Scientist: The target is the DUF3168 domain-containing protein from an unclassified Thermoanaerobacterium.

Target sequence: MSNIYELIYNTLISLGYPVREQGTFGNTEMLPETFITYQIINETNDTHYDNKIASTTTRVQLVLYSKKPAIKQSADQLFRSVMLPAGFLRVSGRDLPFNQDTGHYGYTSDYIFYKEE

Starting minibinder: HKTKEELLQELYEVKRQMDEYYEKYGNDLPTPYYFDETDRKLMKRIIRIVRKLVRAGATYEEMDEALSQ

Here is the predicted structure of the unmutated complex.
């Protein structure tokens, strides 16, 4: 099984838009018309008495940015279409303020991935 | 011990509280991340309930339904 970063990336890239970890687009880099970022917020472990990990839960925050408002309006549906079949559960979502500096609308949504060990 | 059905109802209720919190306080946030103490508390509850649900035999579809209200 791939590590959680690889799982997230491979799941999101199937939507057909550029995907990168949040904050890795360069200052001089031209931003795509539509792109997706992810950031692992945290990982929560549950342990047995013998200190072996019993389960893990990873929280990942996704953002879809687009210059086209129709694509941003479909972002929740797009994320759900790939994340839920991959075994993630959706726990939140909201619109972001329009970014006047880049011309992008934004939609963010958090997912969790629970793994019994 | 709570039943699977009671846990699904709890999951629904905690998610409703989280949605209500963000509807009330989230409108002016300029960035996608995070997280005050209220968010941390609600997420801890969600994670504990999901763990209990998996161990009680809940399906992914049942948990997704509870979270998708």

Colleague: All structures and binding effects here are computed rather than measured.

Scientist: What does I46M/R51L do in the binder's second helix?

Colleague: It is predicted to destabilize the complex greatly. M46 settles against target V91, which isoleucine only grazes. L51 still touches target Y114 but cannot make arginine's salt bridge to target D46, and binder R55 loses its bridge to E116 too. The lost charge pairs may be the cost, though neither substitution is tested alone.

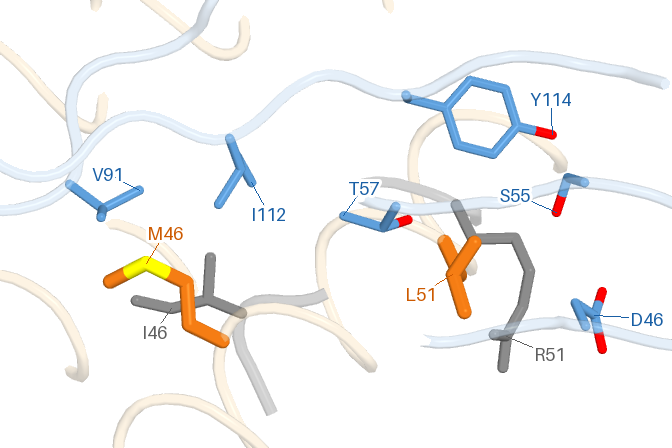
I46M/R51L near target D46, V91 and Y114, with old side chains gray, new ones orange and target residues blue. In every panel, a dashed line is a polar contact in that particular model; the text follows the consensus of the predictions, so the two can differ.

Scientist: And R51N with L67K, in the third helix?

Colleague: The modelled interaction gets much weaker. N51 hydrogen-bonds to target Y114 but gives up the D46 salt bridge, while K67 abandons leucine's packing against target L89. Either loss could matter, and new contacts with target R90 and V91 do not compensate.

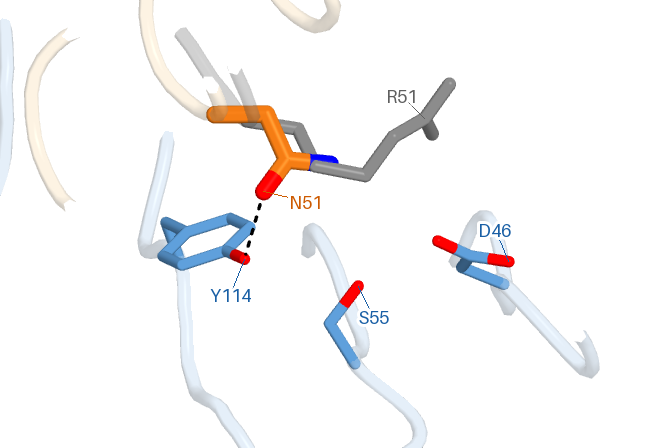
R51N beside target D46, S55 and Y114.

Scientist: How about F35K/D39L, in the binder's loop and second helix?

Colleague: It is strongly disfavored by the calculation, which finds no reliable placement for the binder. In the starting design, F35 lies against target I41 and R59, and D39 forms a salt bridge with R59. Removing that acid while adding a positive charge nearby plausibly makes the arginine a poor neighbor.

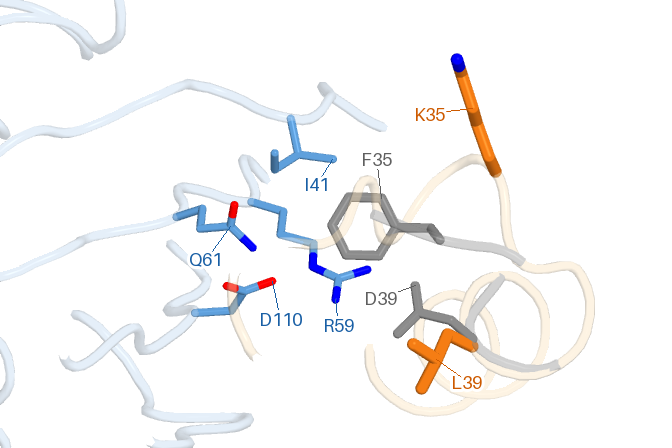
F35K/D39L laid onto the starting pose, near target I41 and R59.

Scientist: What happens with V50F, in the second helix?

Colleague: This mutant is predicted to bind far more weakly. Valine fits against target L89 and Y114. Phenylalanine keeps L89 but trades Y114 for I112, and binder R55's salt bridge to E116 disappears. The ring may be too bulky to leave its neighbors undisturbed.

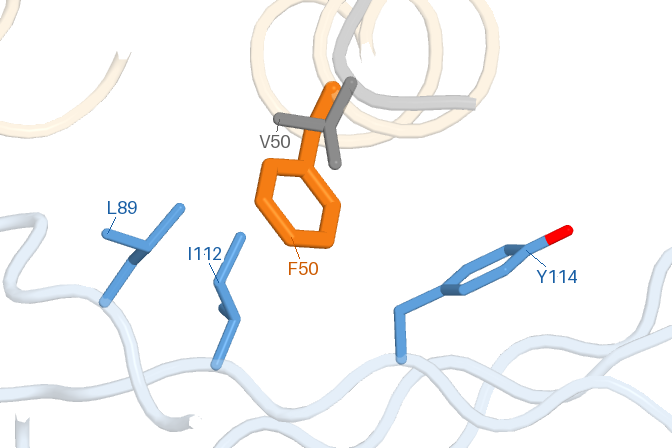
V50F among target L89, I112 and Y114.

Scientist: Does K15R, in the first helix, change anything?

Colleague: It is predicted to diminish binding. Lysine packs against target V91 despite the like charge of R90 nearby. Arginine stays positive but hardly reaches V91, so lost packing may be responsible, even though binder Y22 gains a contact with target R94.

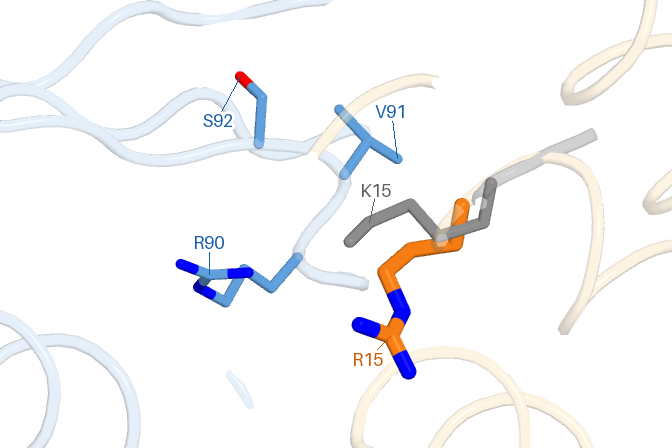
K15R beside target R90, V91 and S92.

Scientist: What about I47K, in the second helix?

Colleague: Predicted binding is essentially unchanged. Lysine preserves isoleucine's contact with target T57 and adds hydrogen bonds to N42 and T44. This polar stretch of target strands seems to accept either side chain, and the starting design remains the current lead.

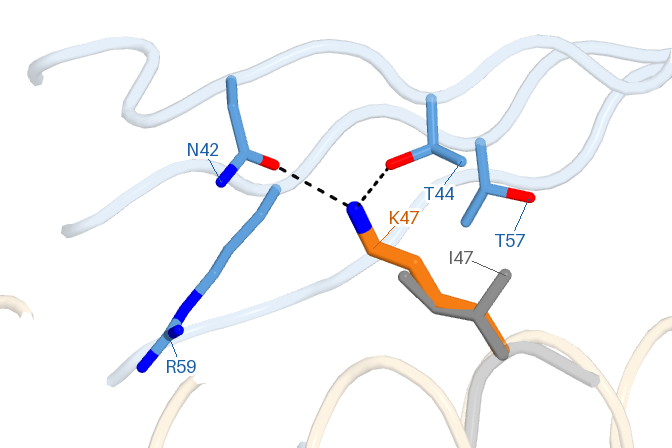
I47K near target N42, T44 and T57.

Scientist: How does R55E/M63Y fare, across the second and third helices?

Colleague: It is predicted to destabilize the complex severely, leaving no trustworthy pose. In the current lead, R55 pairs with target D46 and E116, so glutamate would probably repel both. Tyrosine might also crowd target L89, where M63 rests. The two effects cannot be separated.

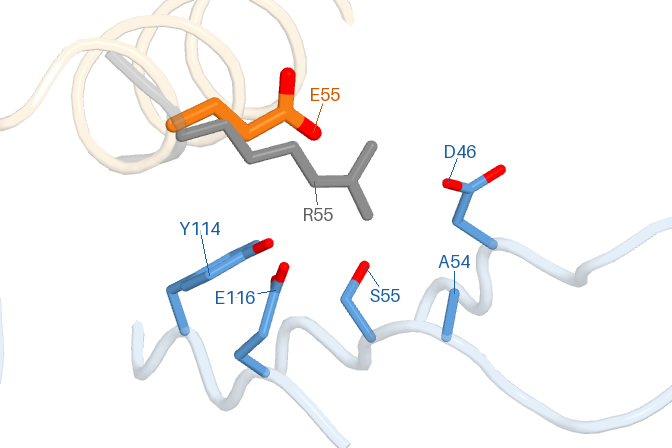
R55E laid onto the starting pose, near target D46, Y114 and E116.

Scientist: What does P32T do in the binder's loop?

Colleague: The modelled interaction stays about the same. Proline touches target V63, L96 and T108, and its backbone hydrogen-bonds to Q61. Threonine retains only L96, while binder T31 picks up target P97.

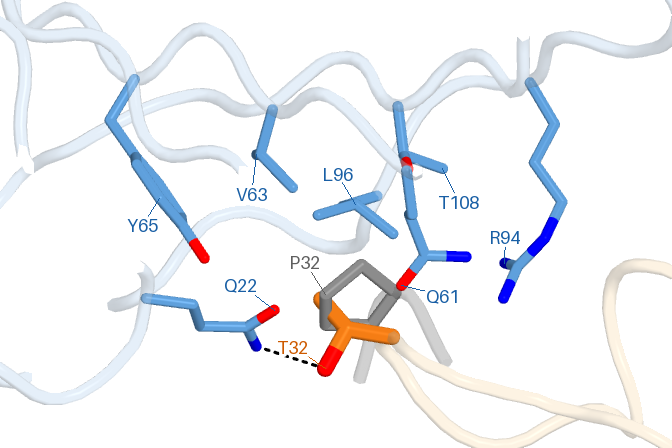
P32T near target Q61, V63, L96 and T108.

Scientist: And P32G, with no side chain at all?

Colleague: The calculation is again indifferent. Glycine keeps the backbone bond to target Q61 but loses proline's packing, and binder Y33 loses its own bond to Q61. Together, these two mutants suggest that the proline ring contributes little.

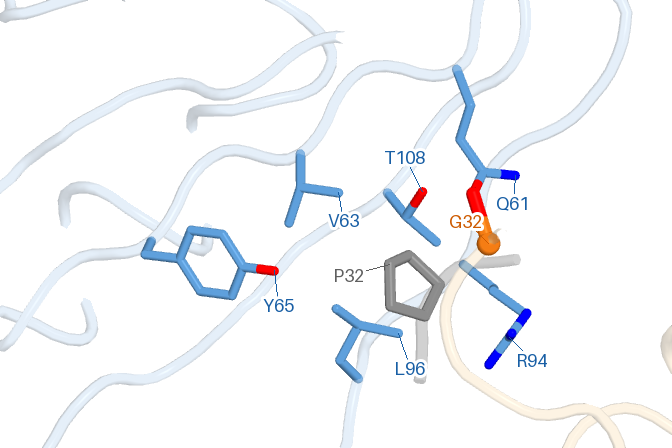
P32G near target Q61, V63, L96 and T108.

Scientist: What about L29Y/F35P in the same loop?

Colleague: Predicted binding holds steady. Position 29 only brushes target R94 with either residue, and P35 gives up most of phenylalanine's contact with target I41 and R59. That ring looks dispensable, which points toward D39L or the added lysine in the earlier F35K/D39L result.

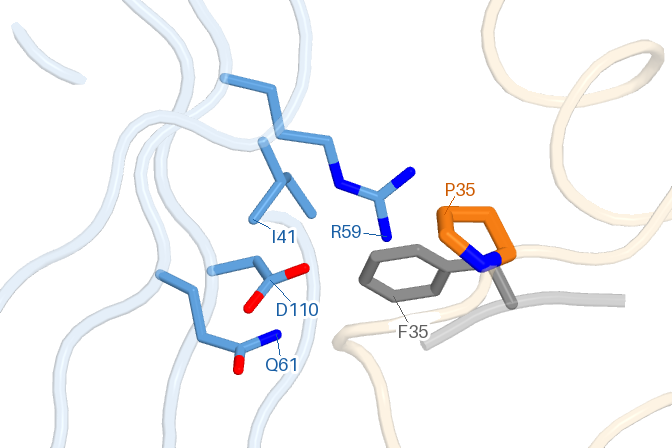
F35P beside target I41 and R59.

Scientist: What comes of Y60F, in the third helix?

Colleague: It is predicted to bind more tightly and becomes the current lead. Tyrosine hydrogen-bonds to the backbone of target L84 and F88. Phenylalanine loses those bonds but keeps the packing against L84, G87 and L89 and extends it to F88. Without the hydroxyl, the ring may seat better on this largely nonpolar patch.

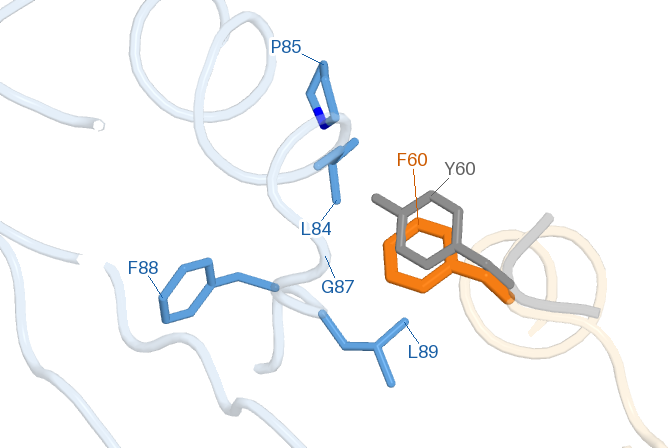
Y60F against target L84, G87, F88 and L89.

Scientist: What does the loop pair Y33A/F35A do on that background?

Colleague: It makes no appreciable difference to the modelled interaction. Y33's backbone bond to target Q61 gives way to glancing contacts, and A35 has no lasting partner where phenylalanine meets I41 and R59. Neither aromatic side chain appears essential.

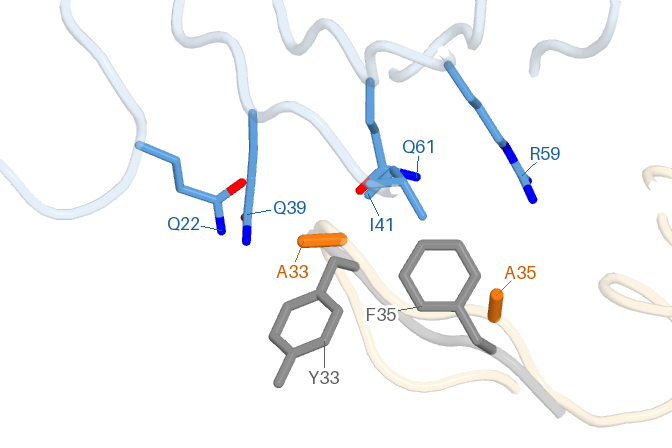
Y33A/F35A near target Q39, I41, R59 and Q61.

Scientist: And L67Q, in the third helix?

Colleague: It is predicted to diminish binding sharply. Leucine packs against target L89 and V91, whereas glutamine makes no consistent contact. As with L67K, new contacts around target R90 fail to make up for it. This single substitution suggests that position 67 needs a hydrophobic side chain.

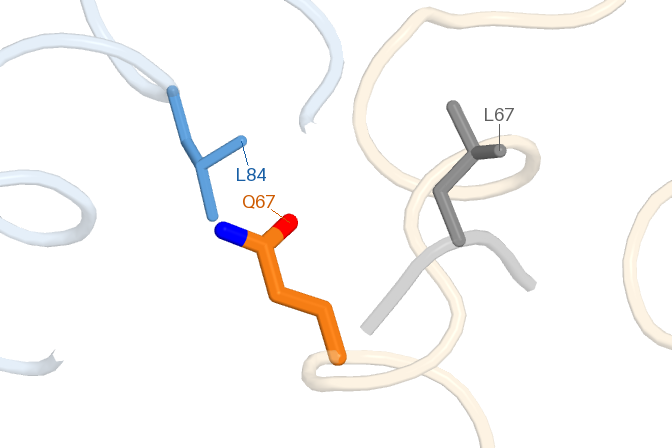
L67Q near target L84, with the earlier binder laid onto the new pose.

Scientist: How does G26Y/R55F do, in the first and second helices?

Colleague: It is disfavored by the calculation. Glycine's backbone hydrogen bond to target R94 is lost, and Y26 merely skims R94 and D95. F55 cannot replace arginine's salt bridges to target D46 and E116. Both positions lose polar contacts, so either could be responsible.

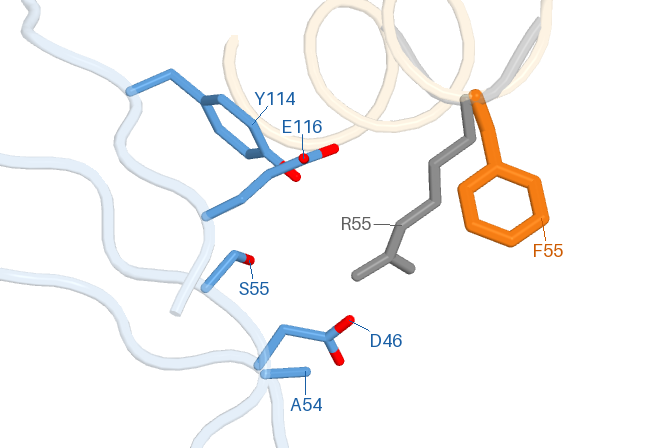
R55F near target D46, Y114 and E116.

Scientist: What about S68D, near the binder's C-terminus?

Colleague: The predicted stability of the complex hardly moves. Serine's hydrogen bond to target R80 becomes a salt bridge, perhaps worth little more because water competes for charges at a chain end. The current lead still carries only Y60F.

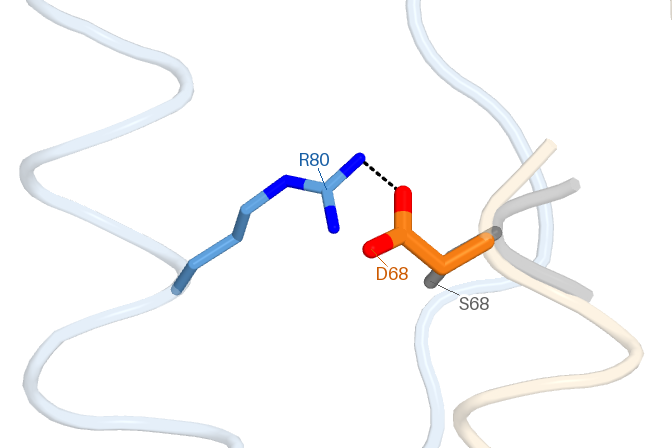
S68D beside target R80.

Scientist: What does adding one carbon with V50I do?

Colleague: The modelled interaction gets far weaker. The binder shifts, and isoleucine scarcely meets target L89, where valine packs against both L89 and Y114. Binder R55 also loses its salt bridge to D46. In this background, even a little extra bulk seems to upset the fit.

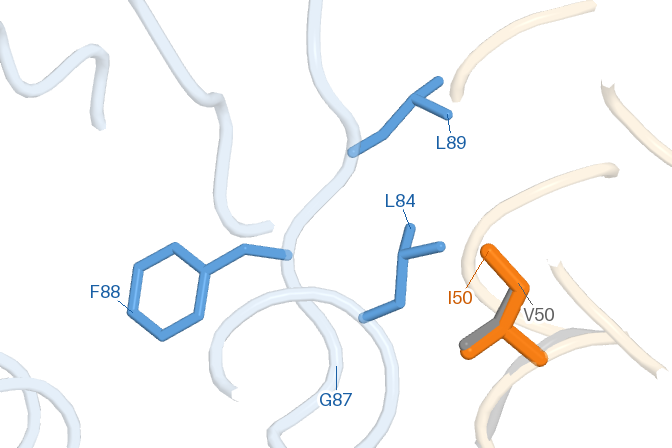
V50I near target L84, F88 and L89, with the earlier binder laid onto the new pose.

Scientist: And M43F/D64Q, in the second and third helices?

Colleague: The pair is predicted to boost binding and joins Y60F in the current lead. F43 keeps methionine's contacts with target R59 and V91 and also reaches D110 and I112, covering more of the strands. Q64 keeps aspartate's contact with target L84, adds L89 and R90, and hydrogen-bonds to R90's backbone. Both broaden the interface, so neither can take the credit alone.

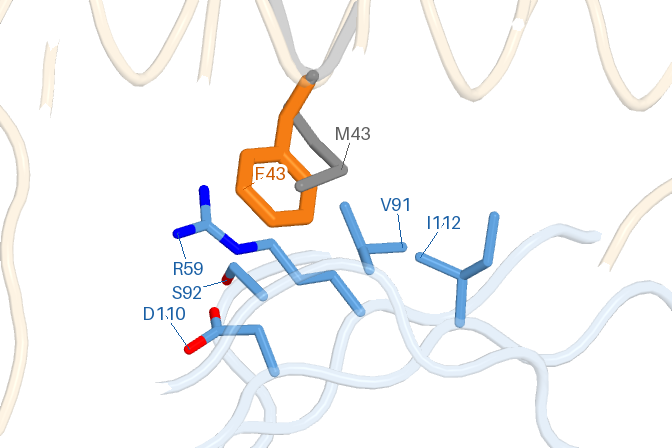
M43F among target R59, V91, D110 and I112.

Scientist: What does I47Q/V50I do to that design?

Colleague: Predicted binding is about level with the current lead. Q47 keeps isoleucine's contacts with target T57 and I112, drops T44, and hydrogen-bonds to N42 and the T57 backbone. I50 packs against target L89 and I112, just as valine now does. The earlier V50I penalty therefore seems to depend on context, with either Q47 or the new background possibly offsetting it.

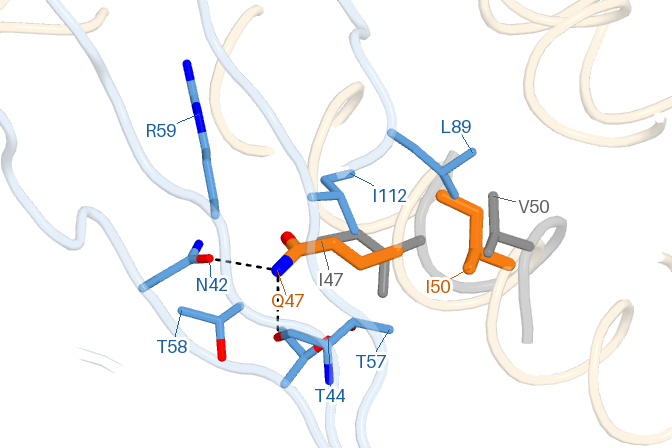
I47Q/V50I near target N42, T57, L89 and I112.

Scientist: How about F60H, in the third helix?

Colleague: The calculation shows no real preference. Histidine touches target L84, G87, F88 and L89 as phenylalanine does, and adds a hydrogen bond to F88's backbone. A compact ring seems to suit this site even when it is polar. The current lead keeps F60.

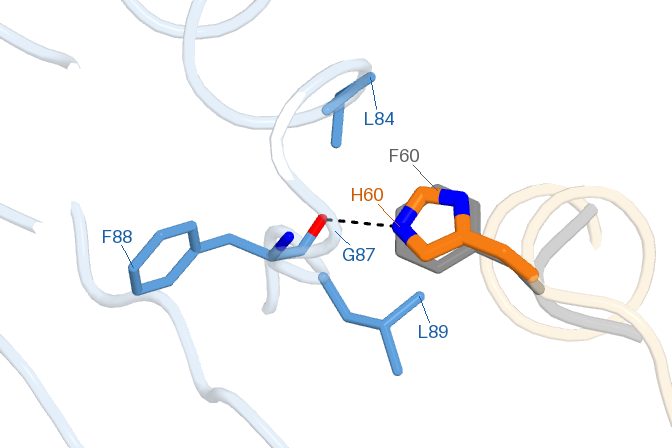
F60H against target L84, G87, F88 and L89.

Scientist: Which design comes out best overall?

Colleague: The one carrying M43F/Y60F/D64Q. It is predicted to bind far more tightly than the starting design, and its interface is modelled with confidence.

Final sequence: HKTKEELLQELYEVKRQMDEYYEKYGNDLPTPYYFDETDRKLFKRIIRIVRKLVRAGATFEEMQEALSQ

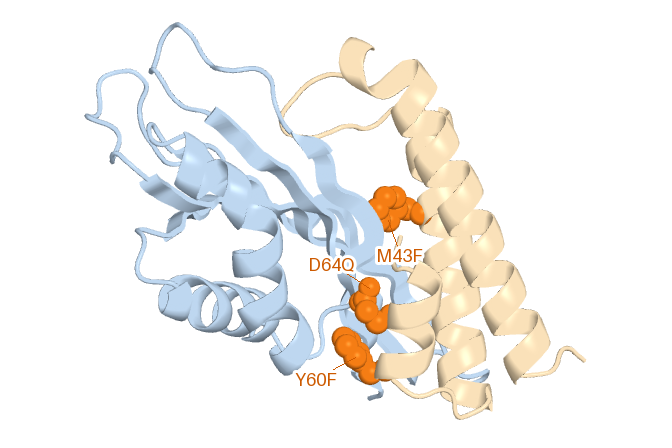
The final complex, with the target pale blue, the binder pale orange and the side chains at 43, 60 and 64 shown as orange spheres.

Scientist: So what does this target want from a binder?

Colleague: The predictions favor close packing by the binder's second and third helices around target L84, L89, V91 and I112. That means leucine at binder position 67, a phenylalanine or histidine ring at 60, and F43 together with Q64. Valine is the safest choice at 50, since phenylalanine is disfavored and isoleucine is tolerated in only one context. In the first helix, lysine is preferred to arginine at 15.

They also favor keeping the charge pairs, with binder D39 facing target R59, and R51 and R55 facing target D46, although that evidence comes only from double mutants. Binder positions 29, 32, 33, 35, 47 and 68 look more forgiving, and extra polar bonds at 47 or 68 bring no clear predicted gain. The main things to avoid are a polar side chain at 67, crowding at 50 and loss of those salt bridges.